The target is the 5'-Nucleotidase C-terminal domain-containing protein from Saprolegniaceae.

Target sequence: MRGEESNFGNLVADAIRSELGAQFGLVNGGFVRGDNVHPAKTTVTVGLLEKEMPFPRPAVLIKIKAADLKEAIEQHLRVYPALSGSFPHVSGLRIIYDRSRPEMPAITSFKDEFDNNIDLNAVVLVATTKFVAGGGDGCVAWQKGKLVSTHDQIAEEVVRFIEKKRLLAYPAKEGRLIIVD

Starting minibinder: MNYDVLTRAERDFLEAVEASGLTDFDDPRNKPMYYDSDGYLQVVSAGAAKELYERVMRKLRAAGLAQ

All structures and binding outcomes here are computed predictions, and none has been measured in an experiment.

## Mutant 1

What does V44P do in the binder's second strand?

Prediction: Predicted binding is about the same. Val44 rests against target Leu167, while proline only grazes Ile162, Arg166 and Leu167. Binder Ser45 gains a hydrogen bond to the Arg166 backbone, perhaps offsetting the looser fit. Valine stays.

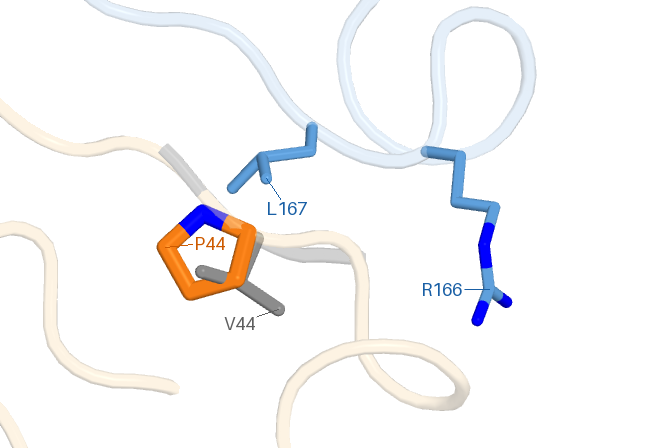
V44P near target Arg166 and Leu167, with the old side chain gray, the new one orange and target residues blue. Here and below, any dashes link polar atoms that lie close in one sampled model; the text counts only contacts that most of the models share.

## Mutant 2

How does G39D, in the same strand, fare?

Prediction: It scores far below the running best. Gly39 lightly touches target Asn7, Tyr170 and Ala172, but with aspartate no reliable complex emerges. The binder may need glycine's small size or backbone freedom here.

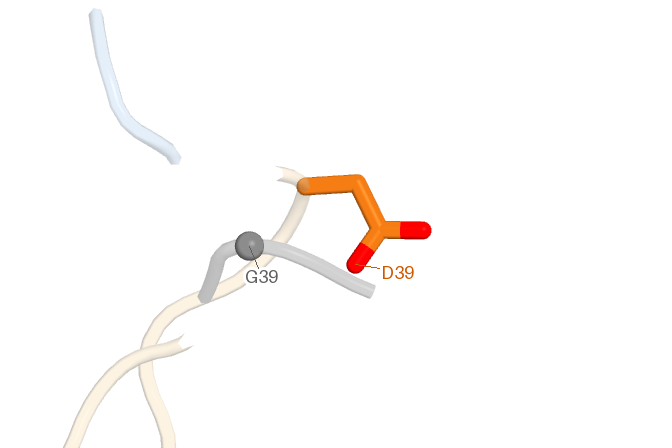
G39D laid onto the running best's pose, with no target residue near enough to draw.

## Mutant 3

What follows from Y40L, one position along?

Prediction: The ranking hardly moves, so tyrosine remains. Tyr40 lies against target Ala169, Tyr170 and Pro171. Leucine keeps the last two, suggesting that an aromatic ring is optional.

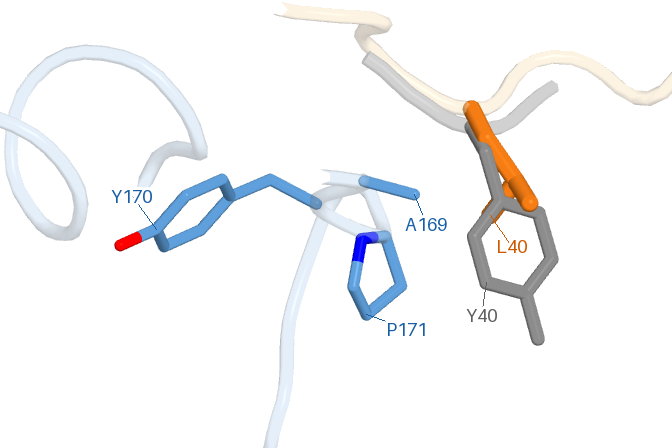
Y40L beside target Ala169, Tyr170 and Pro171.

## Mutant 4

How does V43E affect the second strand?

Prediction: Predicted binding is far weaker. Val43 nestles against target Ile162 and Leu168 and pairs with the Leu168 backbone. Glutamate leaves the binder without a dependable placement, probably because burying a charge among hydrophobic side chains is costly.

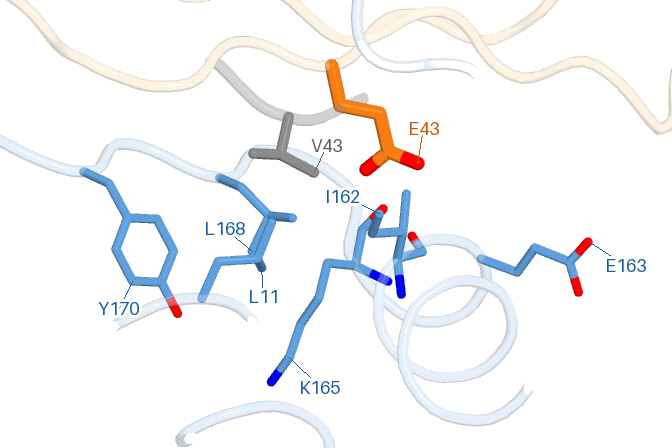
V43E with target Leu11, Ile162, Glu163, Lys165, Leu168 and Tyr170.

## Mutant 5

What happens when R29E reverses a charge in a binder loop?

Prediction: It scores level with the running best and is not kept. Arg29 only brushes target Thr45, Val46 and Gly47. Glutamate sits near the like-charged Glu50, and binder Lys31 loses contact with Ile162, yet neither carries an evident cost.

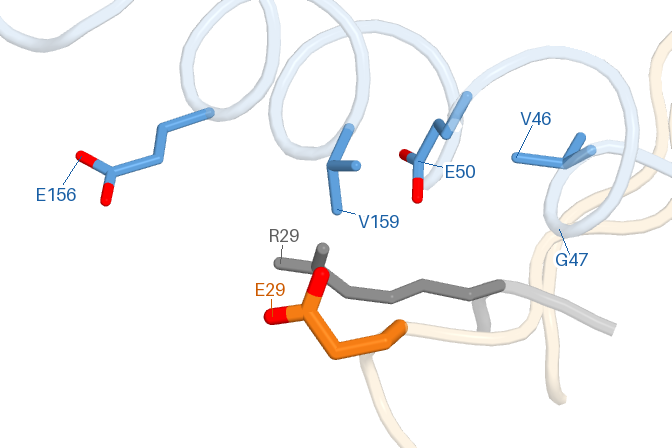
R29E with target Val46, Gly47, Glu50, Glu156 and Val159.

## Mutant 6

Where does G39Y rank?

Prediction: It ranks far lower. Glycine's light contacts with target Asn7, Tyr170 and Ala172 give way to an uncertain binding mode. Since charged aspartate and neutral tyrosine fare alike, size or backbone geometry is a likelier cause than charge.

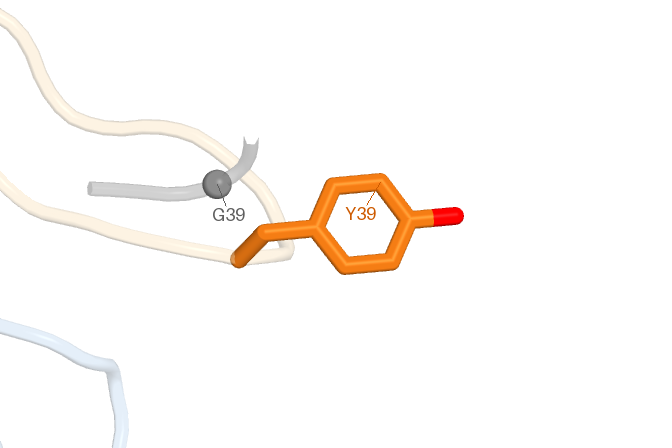
G39Y, with no target residue within drawing range.

## Mutant 7

What is the effect of Y34V in the binder's first strand?

Prediction: This mutant is predicted to bind more weakly. Tyr34 skims target Thr43, and valine skims Thr42 and Thr43, which explains little. Binder Tyr35 also loses contact with target Ala40, so the ring may help position the strand.

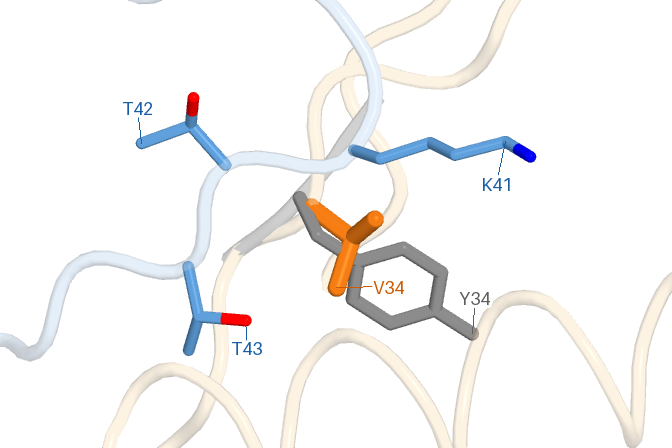
Y34V beside target Lys41, Thr42 and Thr43.

## Mutant 8

How does V44L compare with the running best?

Prediction: It scores above it and becomes the new running best. Both valine and leucine lean on target Leu167, so the contacts alone do not explain the gain. The longer side chain may fit that hydrophobic neighbor more snugly than valine or proline.

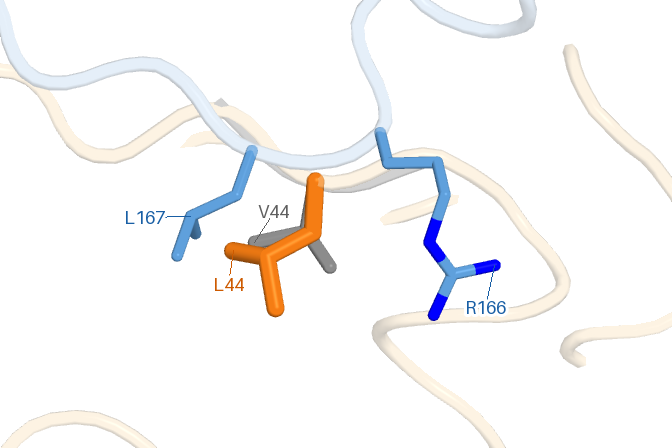
V44L near target Arg166 and Leu167.

## Mutant 9

What does Y35E do on top of V44L?

Prediction: Predicted binding is essentially unchanged, and tyrosine stays. In the running best, Tyr35 meets target His38 and pairs with the Lys41 backbone, whereas glutamate just grazes Ala40 and Lys41. Binder Gly39 loses its hydrogen bond to Asn7, while Pro32 settles against Thr43, possibly compensating.

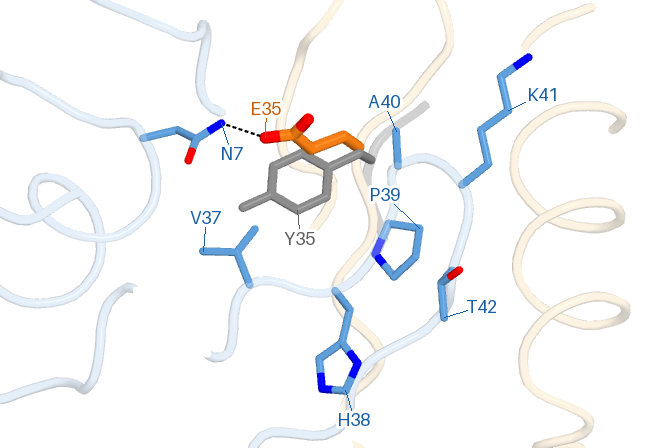
Y35E with target Asn7 and the stretch from Val37 to Thr42.

## Mutant 10

How does the loop change N30F score?

Prediction: It roughly ties with the running best. Asn30 brushes target Thr45, and phenylalanine brushes Val46. Binder Arg29 loses its backbone bond to Gly47 and the salt bridges it now makes with Glu50 and Glu156, so these appear dispensable. The change is not kept.

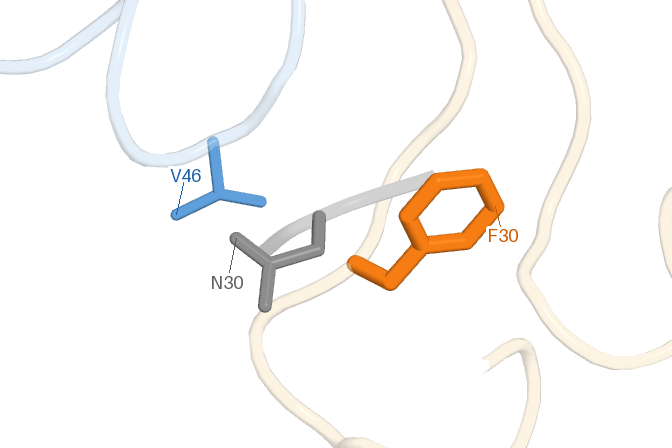
N30F near target Val46.

## Mutant 11

What comes of M33E in the first strand?

Prediction: It is predicted to bind far more weakly. Met33 fits against target Phe8, Val44, Thr45 and Val46 and pairs with that Val44's backbone. With glutamate, no trustworthy pose is found. As at binder position 43, a largely hydrophobic site seems to reject the charge.

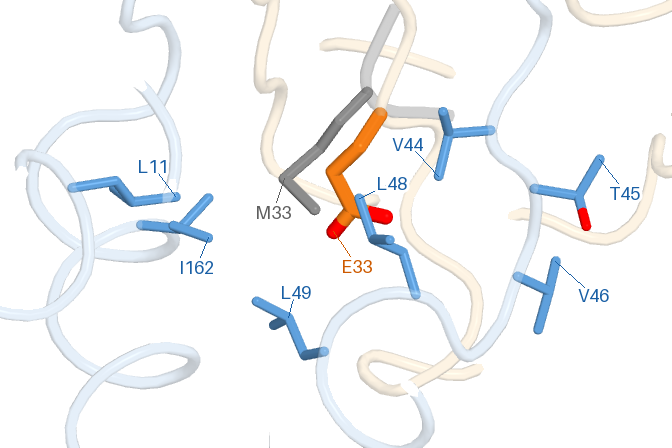
M33E with target Leu11, Val44, Thr45, Val46, Leu48, Leu49 and Ile162.

## Mutant 12

How does the neighboring change P32S fare?

Prediction: It ranks alongside the running best, so proline remains. Pro32 has only glancing contact with target Thr43 and Val44, and serine with Thr43 alone. Binder Ser20 also slips off Thr43, suggesting that these contacts contribute little.

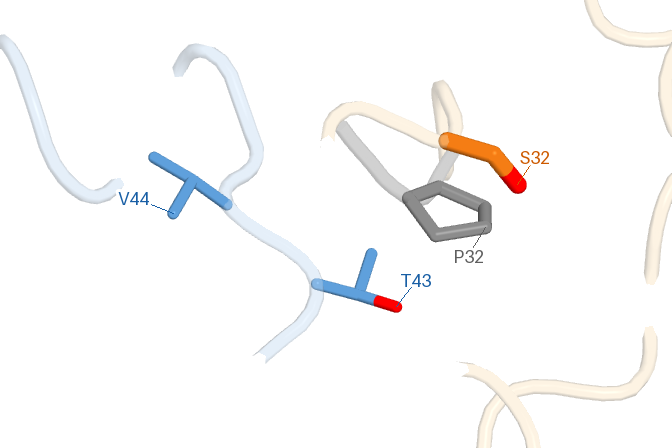
P32S beside target Thr43 and Val44.

## Mutant 13

What does S45N do in the loop after the second strand?

Prediction: Predicted binding is weaker. Ser45 sits against target Glu163 and Arg166 and pairs with the Arg166 backbone. Asparagine keeps these contacts and adds a hydrogen bond to the Lys165 backbone, while binder Lys31, Met33 and Leu41 gain contacts with Val46, Leu49 and Leu11, respectively. Binder Arg29 loses its bonds to Gly47, Glu50 and Glu156, but that costs N30F nothing, so the drop remains unexplained.

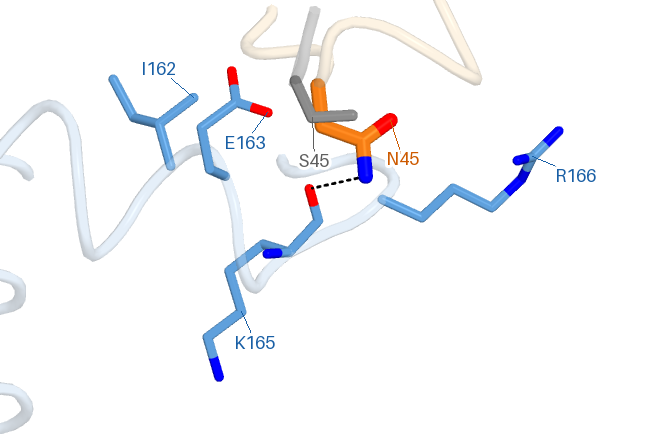
S45N with target Ile162, Glu163, Lys165 and Arg166.

## Mutant 14

Where does L22V, in a binder loop, rank?

Prediction: It ranks about the same and is left behind. Leu22 only skims target Thr45 in the running best, and the shorter valine makes no lasting contact, so there is probably little to lose.

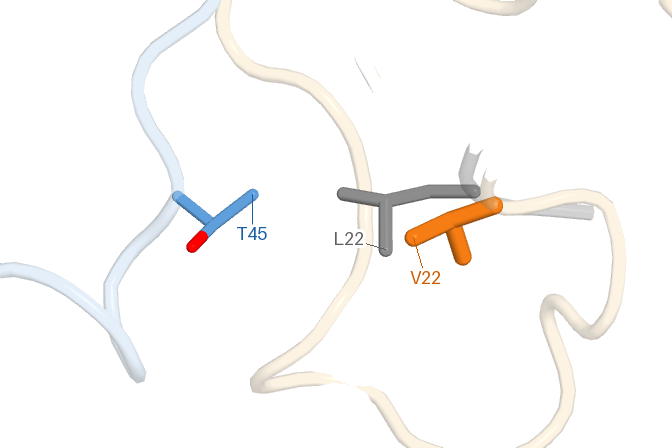
L22V near target Thr45.

## Mutant 15

What follows from the loop change K31S?

Prediction: The mutant is predicted to bind more tightly, making V44L/K31S the running best. Lys31 lies against target Ile162 and forms a salt bridge with Glu163, while serine keeps only the Ile162 contact. Binder Ser45 and Ala46 also let go of Glu163, and Gly39 loses its bond to Asn7. In exchange, binder Leu22 settles against Thr45, Met33 reaches Leu49, and Arg29 pairs with the Val46 backbone. The smaller residue may let this region seat more closely.

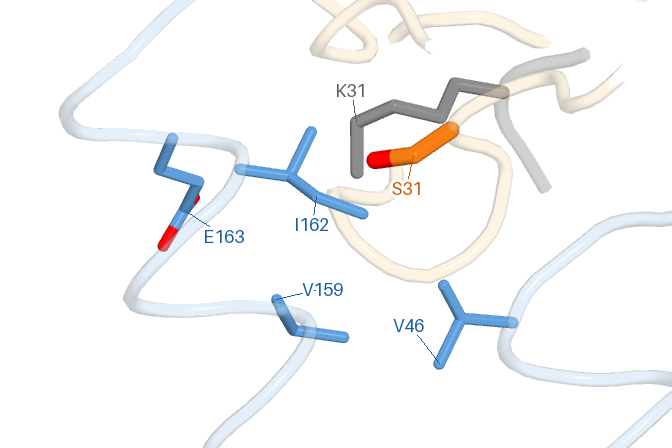
K31S with target Val46, Val159, Ile162 and Glu163.

## Mutant 16

How does G47S, in the binder's second helix, compare?

Prediction: It scores on a par with the running best, and glycine stays. Gly47 hardly reaches target Arg166, whereas serine hydrogen-bonds to it. Binder Tyr35 loses contact with Pro39, and the new bond may do little more than replace one to water.

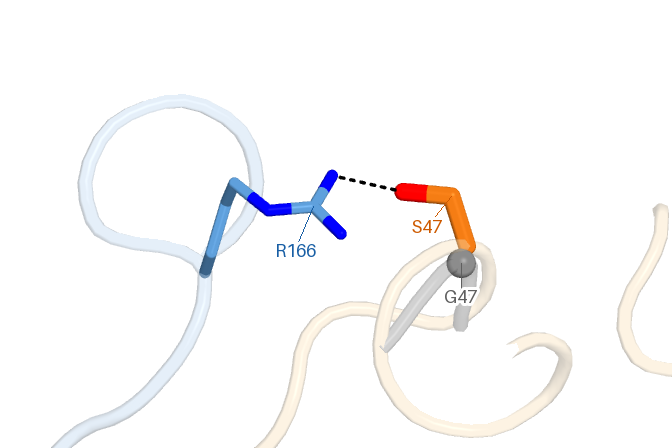
G47S near target Arg166.

## Mutant 17

What is the effect of Y40F?

Prediction: Predicted binding holds steady, so the change is not kept. Phenylalanine covers target Ala169, Tyr170 and Pro171 as tyrosine does, though binder Tyr35 slips off Pro39. Together with Y40L, this suggests that nonpolar bulk suffices without the hydroxyl.

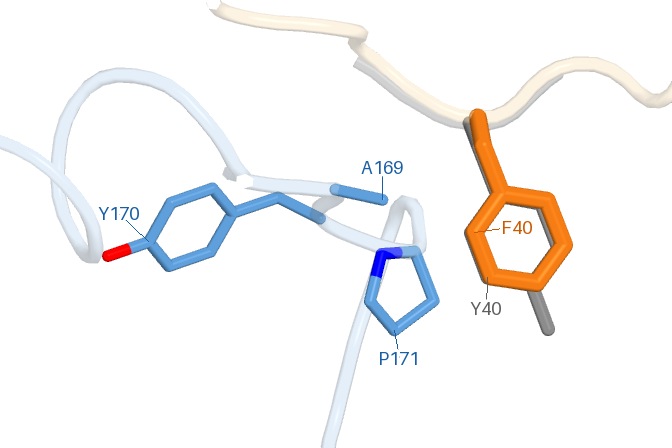
Y40F beside target Ala169, Tyr170 and Pro171.

## The overall best

V44L/K31S ranks far higher than the starting design, and its interface is predicted with confidence.

Final sequence: MNYDVLTRAERDFLEAVEASGLTDFDDPRNSPMYYDSDGYLQVLSAGAAKELYERVMRKLRAAGLAQ

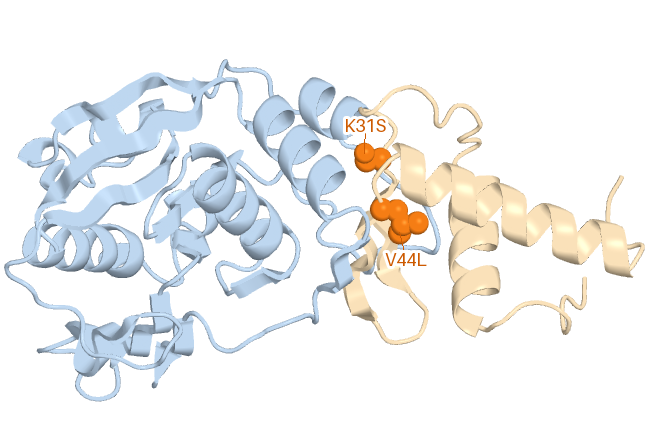
The final complex, with the target pale blue, the binder pale orange and the changed side chains as orange spheres.

## What this target wants

The predictions favor binder strands that combine backbone pairing with hydrophobic contact. Binder Met33 pairs with target Val44 and fits against Phe8, Val46 and Leu49. Binder Leu41, Val43 and Ser45 pair with target Tyr170, Leu168 and Arg166, with Leu41 also meeting Phe8, and Val43 meeting Leu11 and Ile162.

The favored binder side chains are nonpolar at 33 and 43, leucine at 44 against target Leu167, and a small serine at 31 beside target Ile162. Glycine is preferred at 39, tyrosine at 34 and serine at 45. Position 40 accepts tyrosine, phenylalanine or leucine, and the changes tried at 22, 29, 30, 32, 35 and 47 make little difference.

Above all, the predictions argue against glutamate at 33 or 43 and against replacing Gly39. They also give little reason to chase extra polar contacts, since added hydrogen bonds at 45 and 47 bring no predicted gain, while K31S ranks higher despite giving up a salt bridge.